# Reshaping a nanobody against a KOW domain protein

A phenylalanine on one of the target's strands lies at the heart of this site, an oily ring with acidic and basic side chains around it. The target is a KOW domain-containing protein from Tepidibacillus, and the binder is a 118-residue nanobody. All structures and binding effects here come from a model and are not experimental findings.

Target sequence: MIKEQPLLNIGEIVEILTGREKGKYGVIIGKENDRYIFIADGDKRKFDQPKRKNIRHIRATGYISKEIVDSLDKNGKVTNAKLRYVLQDYLSNRLPLDEEKGE

Starting nanobody: QVQLVESGGGLVQAGGSLRLSCAASGSIFSIHPMGWYRQAPGKQRDFLAVIMPGGSTDYADSVKGRFTISRDNAKNTAYLQMNSLKVEDTAVYYCAAIGFGSYGKDYWGQGTQVTVSS

In silico complex, binder last:
Amino acid sequence: MIKEQPLLNIGEIVEILTGREKGKYGVIIGKENDRYIFIADGDKRKFDQPKRKNIRHIRATGYISKEIVDSLDKNGKVTNAKLRYVLQDYLSNRLPLDEEKGE
Amino acid sequence: QVQLVESGGGLVQAGGSLRLSCAASGSIFSIHPMGWYRQAPGKQRDFLAVIMPGGSTDYADSVKGRFTISRDNAKNTAYLQMNSLKVEDTAVYYCAAIGFGSYGKDYWGQGTQVTVSS
Repeated sequence: MIKEQPLLNIGEIVEILTGREKGKYGVIIGKENDRYIFIADGDKRKFDQPKRKNIRHIRATGYISKEIVDSLDKNGKVTNAKLRYVLQDYLSNRLPLDEEKGE
Repeated sequence: QVQLVESGGGLVQAGGSLRLSCAASGSIFSIHPMGWYRQAPGKQRDFLAVIMPGGSTDYADSVKGRFTISRDNAKNTAYLQMNSLKVEDTAVYYCAAIGFGSYGKDYWGQGTQVTVSS
């Protein structure tokens, strides 16, 4: 059986898997090619200074923010406040992992 | 619509320097990452450097310390300063503007030849 990687989409929230920001999240705002993407979070990685990342160093969450996609497609940009809001909202509302679940 | 035109290529001796320019026609230059790539005959196109709209940069290890990317948003132009050139730097050099979003287009120049002689 061939394992397929999830498609990487503009507006998708991703987890960073390596480096100084391991475990942090960002939003895909652009694709350079099949191997490299641009990620922003509206904080350290503002929209006008995204980070170029190899896709092997990120994990797609599957969550695509329509608000980010619409802003990029209509305006060619997205505000840093919107990036922060979308990420904060995602992290606050994702299904909780019951890390202290009784056995 | 955006067109990119590279200039500044040519013949240079090893150890020499060249500055490439990439002039963009169009009003959207200031919101695009600008990149430089090269392709030698029989080889794949290689990434060299990228500069973000806000000025942050990334470089391929093979050129770090020798090449410097810059941009002048008022002139809609990106530059690649190439120092300490080697024969293996011989290639066609391309600039690119990378579009954001689902419908963002990537734009490529037609390339400029750089030939480094020993």

Numbering runs sequentially along each chain, without an antibody scheme. At the start, the binder's Met52, Ile98 and Phe100 surround that ring, target Phe38. The binder's CDR2 loop lies along target Asp48 to Pro50, while CDR3 reaches target Ile29 and Asp73. Each variant is compared with the parent sequence, meaning the best design so far.

## P53N + S56T + Y103W

With P53N + S56T + Y103W, predicted binding is much weaker. In the parent, binder Pro53, Ser56 and Tyr103 rest against target Asp48, Gln49 and Asp73, respectively. The variant has no reliable placement on the target. Losing proline may loosen CDR2 while the larger side chains crowd their neighbours, but these effects cannot be separated.

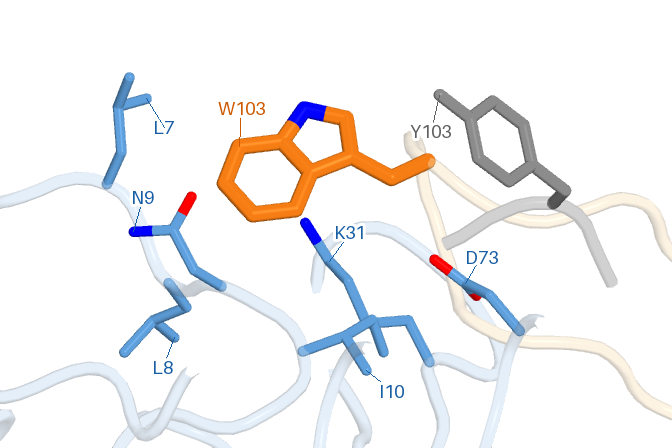
Y103W on the parent's pose near target Ile10 and Asp73, with the old side chain gray, the new one orange and target residues blue. Throughout, dashed lines are the polar contacts of just the one model drawn; the text follows the consensus of the predictions, so the two can differ.

## M52A + G101P + S102N

M52A + G101P + S102N is far less likely to bind, by the model. Binder Met52 normally covers target Phe38, Gln49 and Pro50, while the backbone of binder Gly101 hydrogen-bonds to that of target Ile29, and Ser102 bonds to target Asp73. No convincing complex forms. Proline lacks a backbone NH and restricts the chain, making it a plausible culprit.

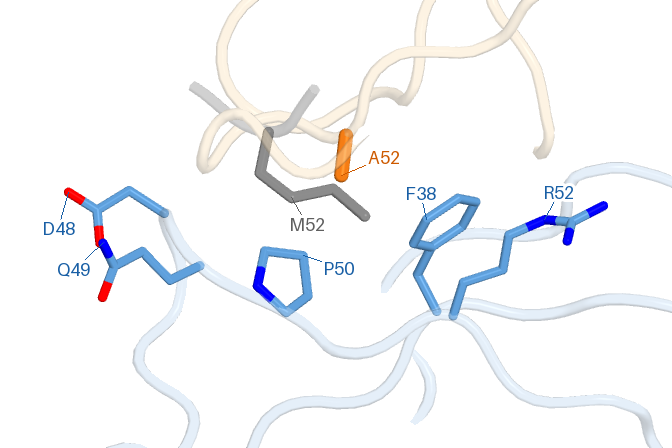
M52A beside target Phe38, Gln49 and Pro50.

## P53T + G54D

Predicted binding falls sharply with P53T + G54D. The parent's Gly54 uses its backbone to hydrogen-bond with the target's Asp48 backbone and with Gln49, and Pro53 leans on the same aspartate. The model cannot settle the variant in place. A side chain at 54 may obstruct this close approach, and an acidic one could also repel target Asp48.

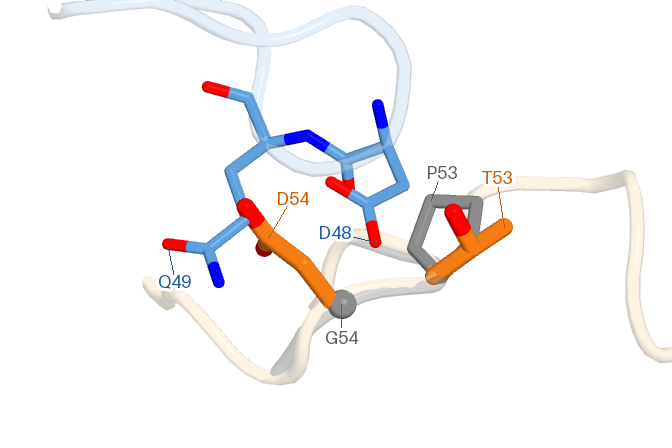
P53T + G54D on the parent's pose, by target Asp48 and Gln49.

## P53H + G54P + G99H

The changes P53H + G54P + G99H leave the binder much less likely to bind, by the model. They rebuild the CDR2 turn facing target Asp48 and enlarge binder Gly99, which only grazes target Gly30. The resulting position is uncertain. Glycine adopts backbone angles that proline cannot, so the turn may lose the shape its hydrogen bonds need.

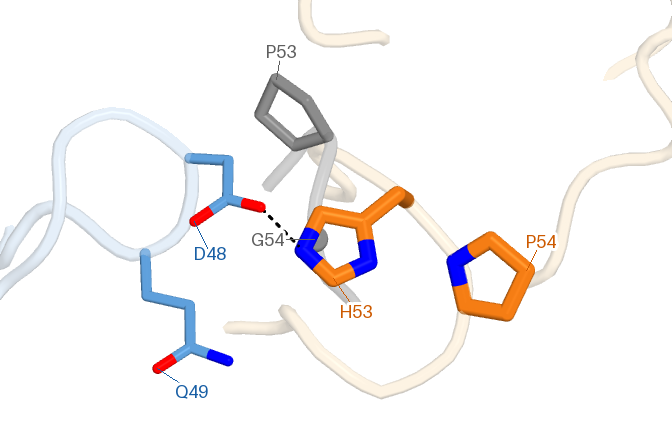
P53H + G54P next to target Asp48 and Gln49.

## G54D + S102V

For G54D + S102V, predicted binding is far weaker, and no dependable pose emerges. Binder Pro53 is intact this time, so keeping it does not protect a design carrying Asp54. However, branched Val102 could also disturb the CDR3 backbone where the serine bonds to target Asp73.

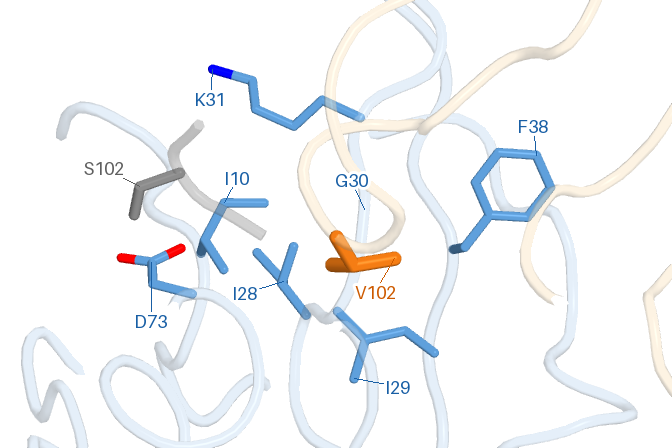
S102V on the parent's pose, near target Ile10, Ile29 and Asp73.

## P53N + G54K + D58F

Combining P53N + G54K + D58F greatly weakens predicted binding. Binder Asp58 forms a salt bridge with target Arg52, which phenylalanine cannot reproduce. Lysine at 54 might seem a good partner for target Asp48, yet the model finds no clear way to dock the variant. Any attraction appears insufficient to offset the altered turn and missing salt bridge.

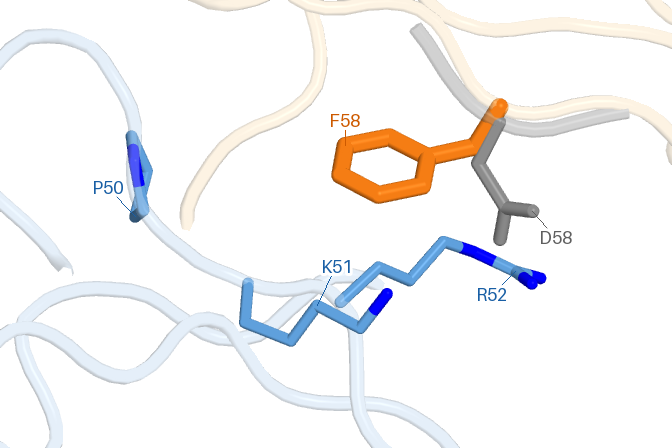
D58F on the parent's pose, facing target Pro50, Lys51 and Arg52.

## G54H + F100T + G101D

G54H + F100T + G101D makes binding much less likely, by the model. The parent's Phe100 fits against target Ile29, Gly30, Phe38 and Phe47, a largely nonpolar patch that small, polar threonine would cover poorly. Both glycines that bond to the target's backbone also gain side chains. With CDR2 and CDR3 altered together, no stable placement is found.

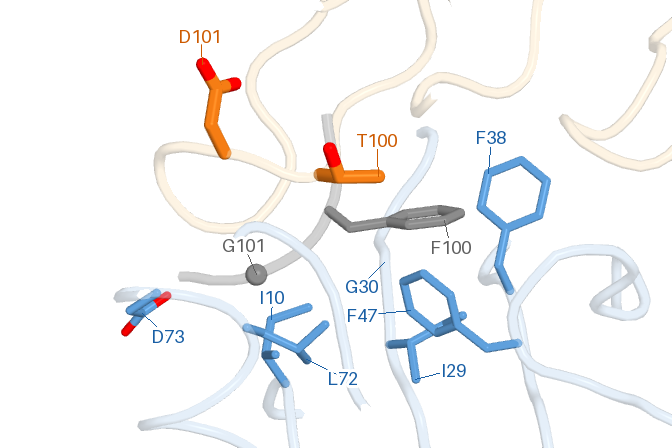
F100T + G101D on the parent's pose, among target Ile29, Gly30, Phe38 and Phe47.

## P53F + F100V

Predicted binding is much weaker for P53F + F100V, whose position on the target is unresolved. Valine keeps binder position 100 hydrophobic but probably cannot span the patch from target Ile29 to Phe47. The new ring at 53, where proline met target Asp48, may add trouble of its own.

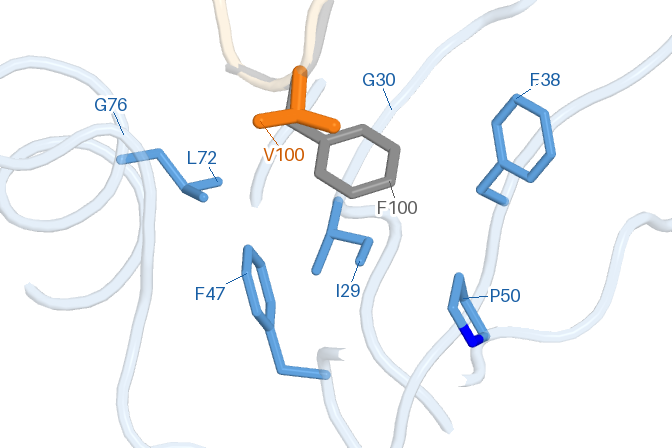
F100V near target Ile29, Phe38 and Phe47.

## M52F + S56N

M52F + S56N is less likely to bind, by the model. Binder Phe52 keeps the methionine's contact with target Phe38 and Pro50 but loses Gln49. Binder Asn56 still touches target Gln49 and adds a hydrogen bond to the Pro50 backbone, while binder Pro53 comes away from target Asp48. The rigid ring may be displacing CDR2, at a cost the added bond does not repay.

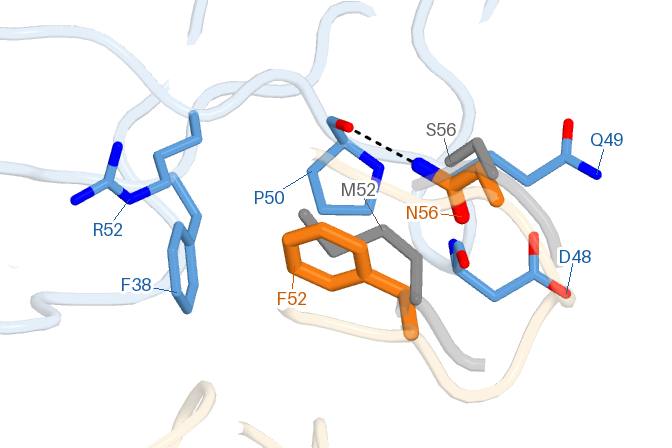
M52F + S56N against target Phe38, Gln49 and Pro50.

## P33R + S56N + D106R

With P33R + S56N + D106R, predicted binding drops steeply and no trustworthy complex remains. Binder Pro33 has no consistent target contact in the parent, Ser56 meets target Gln49, and Asp106 just brushes target Lys31 and Glu32. Such light contacts do not explain the loss, though the long, charged arginines may be hard to accommodate.

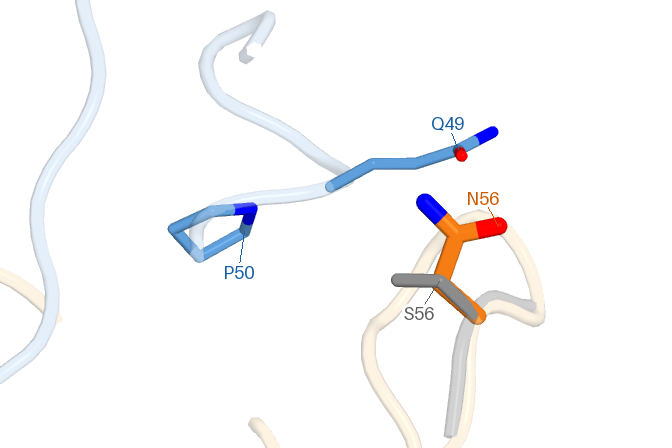
S56N on the parent's pose, beside target Gln49 and Pro50.

## P33V + V50Q + S102F

The model rates P33V + V50Q + S102F far less likely to bind and gives it no firm pose. Binder Pro33 and Val50 contribute little direct contact, the valine just reaching target Arg52. Binder Ser102 holds its backbone close to target Asp73, where phenylalanine may be too bulky. Polar glutamine could also be unwelcome beside the hydrophobic centre.

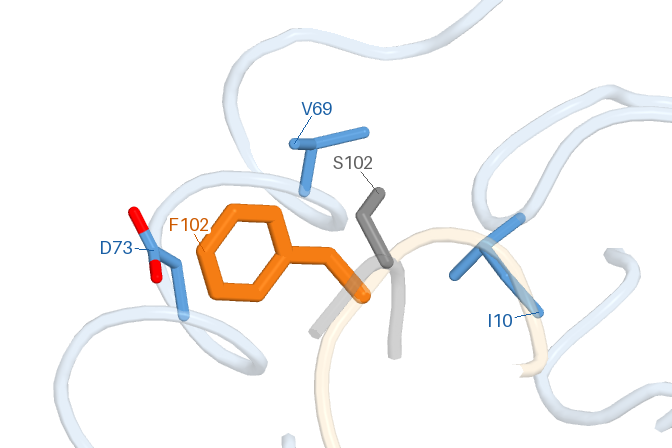
S102F near target Ile10, Val69 and Asp73.

## G54R + F100P

G54R + F100P gives much weaker predicted binding, with no credible docking position. Binder position 54 gains a long side chain where its backbone meets target Asp48. Proline at 100 removes the ring from the target's nonpolar patch and may bend the neighbouring backbone away from target Ile29.

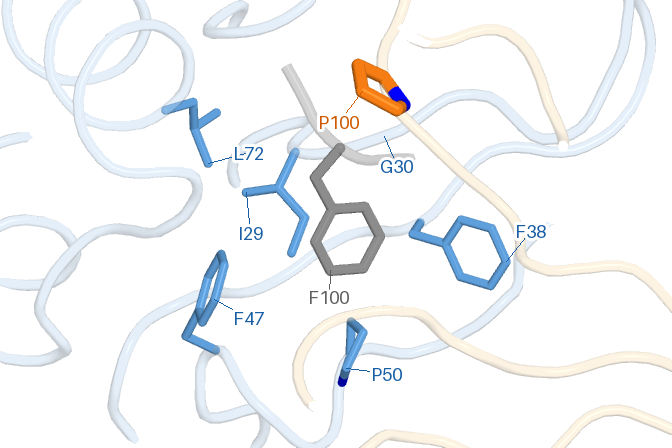
F100P on the parent's pose, by target Ile29, Gly30, Phe38 and Phe47.

## I31Y + F100V

By the model, I31Y + F100V is much less likely to bind. Binder Ile31 in CDR1 only skims target Gly76, and the new tyrosine's contacts are unknown because the variant does not dock reliably. Valine at 100 has now fared badly alongside different partner changes, strengthening the inference that the phenylalanine matters.

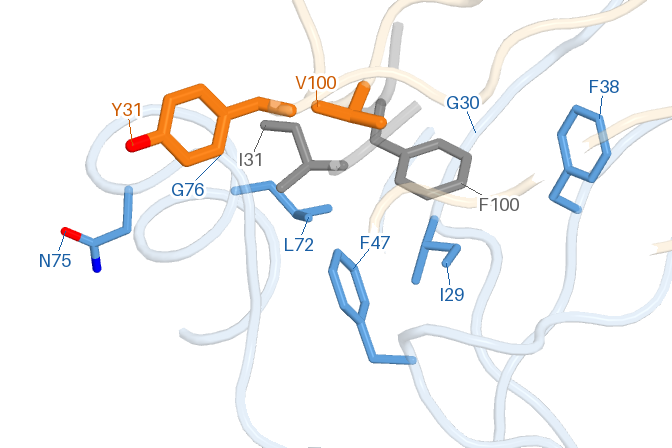
I31Y + F100V near target Phe38, Phe47 and Gly76.

## M52A + Y103K + D106N

With M52A + Y103K + D106N, predicted binding is stronger. Binder Ala52 only lightly touches target Asp48 to Pro50. Around target Phe38, binder Val50 gains contact and Phe100 loses it. Binder Lys103 still rests on target Asp73, now with a backbone hydrogen bond as well, and Asn106 bonds to the backbone of target Lys31 and Glu32.

Adding a positive charge near Asp73 and removing a negative one near Glu32 may suit these acidic target residues, though no change is tested alone. Methionine at 52 is evidently dispensable here, which points to the CDR3 changes as the likelier problem in the earlier M52A variant. This design becomes the parent sequence.

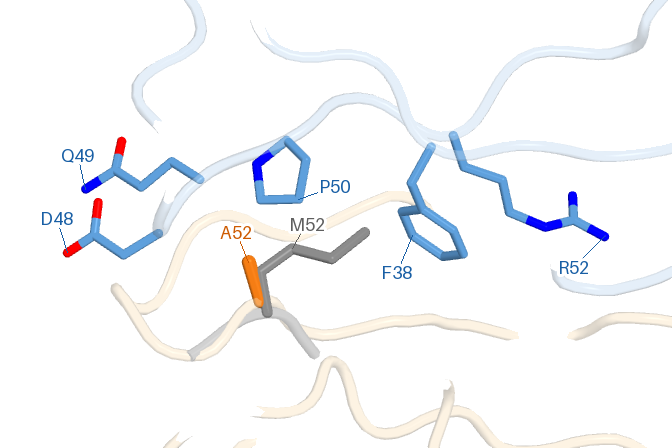
M52A with target Phe38, Asp48, Gln49, Pro50 and Arg52.

## V50I + A52S + G54R

Adding V50I + A52S + G54R to the new parent makes predicted binding far weaker. Binder Ile50 stays on target Phe38, and Ser52 touches as lightly as alanine did. Binder Arg54 lies against target Asp48 and Gln49 and forms a salt bridge with the aspartate, but the glycine's backbone hydrogen bonds disappear. Binder Ile98 also loses target Glu32. The salt bridge seems a poor exchange for the close backbone fit.

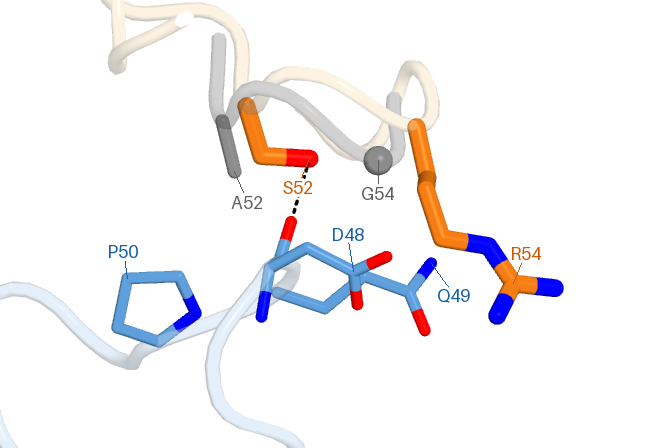
A52S + G54R beside target Asp48, Gln49 and Pro50.

## G54H + S56V + G101M

G54H + S56V + G101M is far less likely to bind, by the model, and cannot be placed with confidence. Binder Gly54 and Gly101 pair with the target's backbone at Asp48 and Ile29, and large side chains probably hinder that pairing. Valine also makes binder position 56 nonpolar beside polar target Gln49.

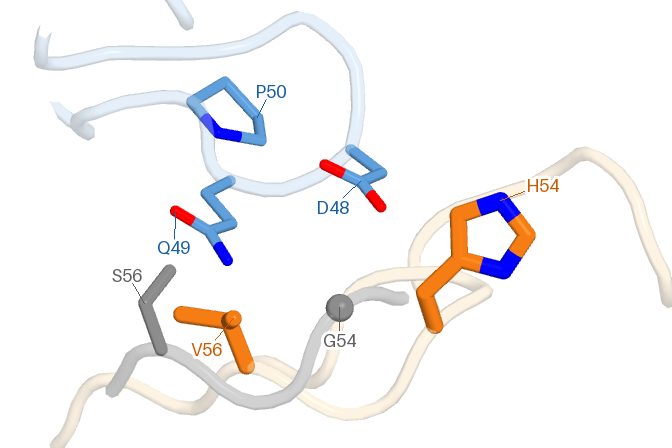
G54H + S56V near target Asp48, Gln49 and Pro50.

## P33L + P53T

P33L + P53T is more likely to bind, by the model. In the current parent, binder Pro33 touches target Phe38, and leucine keeps that contact. Binder Thr53 sits more loosely on target Asp48 than proline did. The gains appear nearby: binder His32 settles against target Phe47 and hydrogen-bonds to the Gly76 backbone, while binder Ala52 closes onto target Pro50.

Replacing the prolines may let CDR1 and CDR2 adjust to the surface. Thr53 previously accompanied G54D, so its acceptance here casts further suspicion on that change, although the parent differs too. Both new changes pass into the parent sequence.

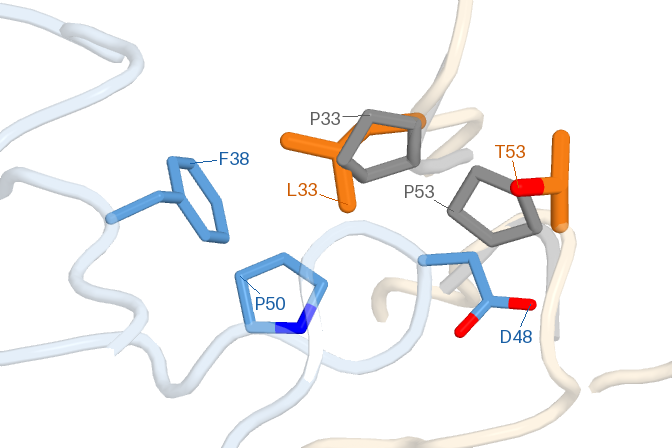
P33L + P53T with target Phe38, Asp48 and Pro50.

## F29Q + L33F + G54N

Predicted binding weakens greatly with F29Q + L33F + G54N, and the pose becomes unreliable. Glutamine removes the binder's Phe29 ring from target Asn75 and Gly76, while Phe33 may crowd target Phe38, where leucine fits. Asparagine often substitutes for glycine in turns, but at binder position 54 even it may obstruct the approach to target Asp48.

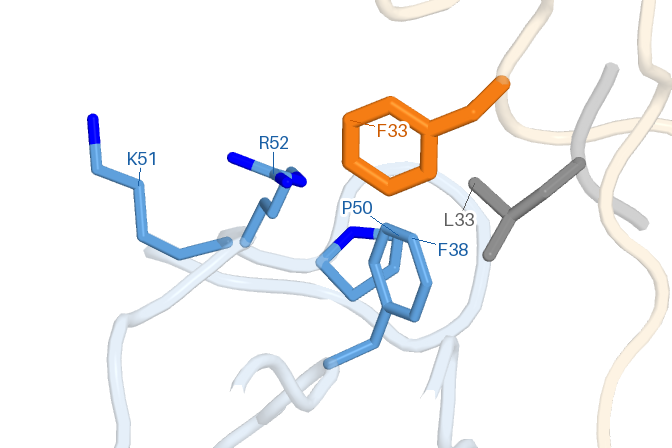
L33F near target Phe38, Pro50 and Arg52.

## What this target wants

The best design carries P33L + M52A + P53T + Y103K + D106N. By the model, it is far more likely to bind than the starting nanobody, and its interface is confidently predicted.

Final nanobody: QVQLVESGGGLVQAGGSLRLSCAASGSIFSIHLMGWYRQAPGKQRDFLAVIATGGSTDYADSVKGRFTISRDNAKNTAYLQMNSLKVEDTAVYYCAAIGFGSKGKNYWGQGTQVTVSS

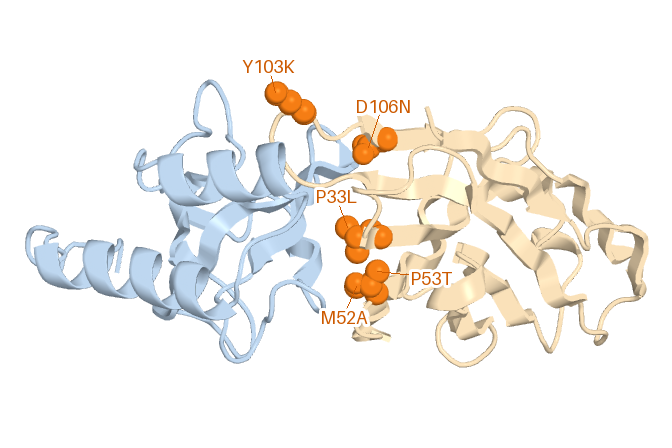
The whole final complex, with the target pale blue, the binder pale orange and side chains that differ from the start as orange spheres.

The predictions favor a hydrophobic centre. Binder Leu33, Val50 and Ile98 surround target Phe38 with aliphatic side chains, and small Ala52 meets target Pro50. An aromatic ring at binder position 100 covers target Ile29, Gly30 and Phe47, with binder His32 and Phe29 extending the interface toward target Gly76.

Around that centre, they favor close backbone contact: glycine at binder positions 54 and 101, against target Asp48 and Ile29, and a small serine at 102 by target Asp73. The rim takes polar partners, with binder Tyr37 bonding to target Glu32, Asp58 pairing with target Arg52, Lys103 beside target Asp73 and neutral Asn106 reaching the backbone of target Lys31 and Glu32.

The model argues against replacing Gly54, Phe100, Gly101 or Ser102. Every variant that does so has much weaker predicted binding, though each carries other changes too. Above all, avoid gaining an attractive side-chain contact at the expense of the backbone fit.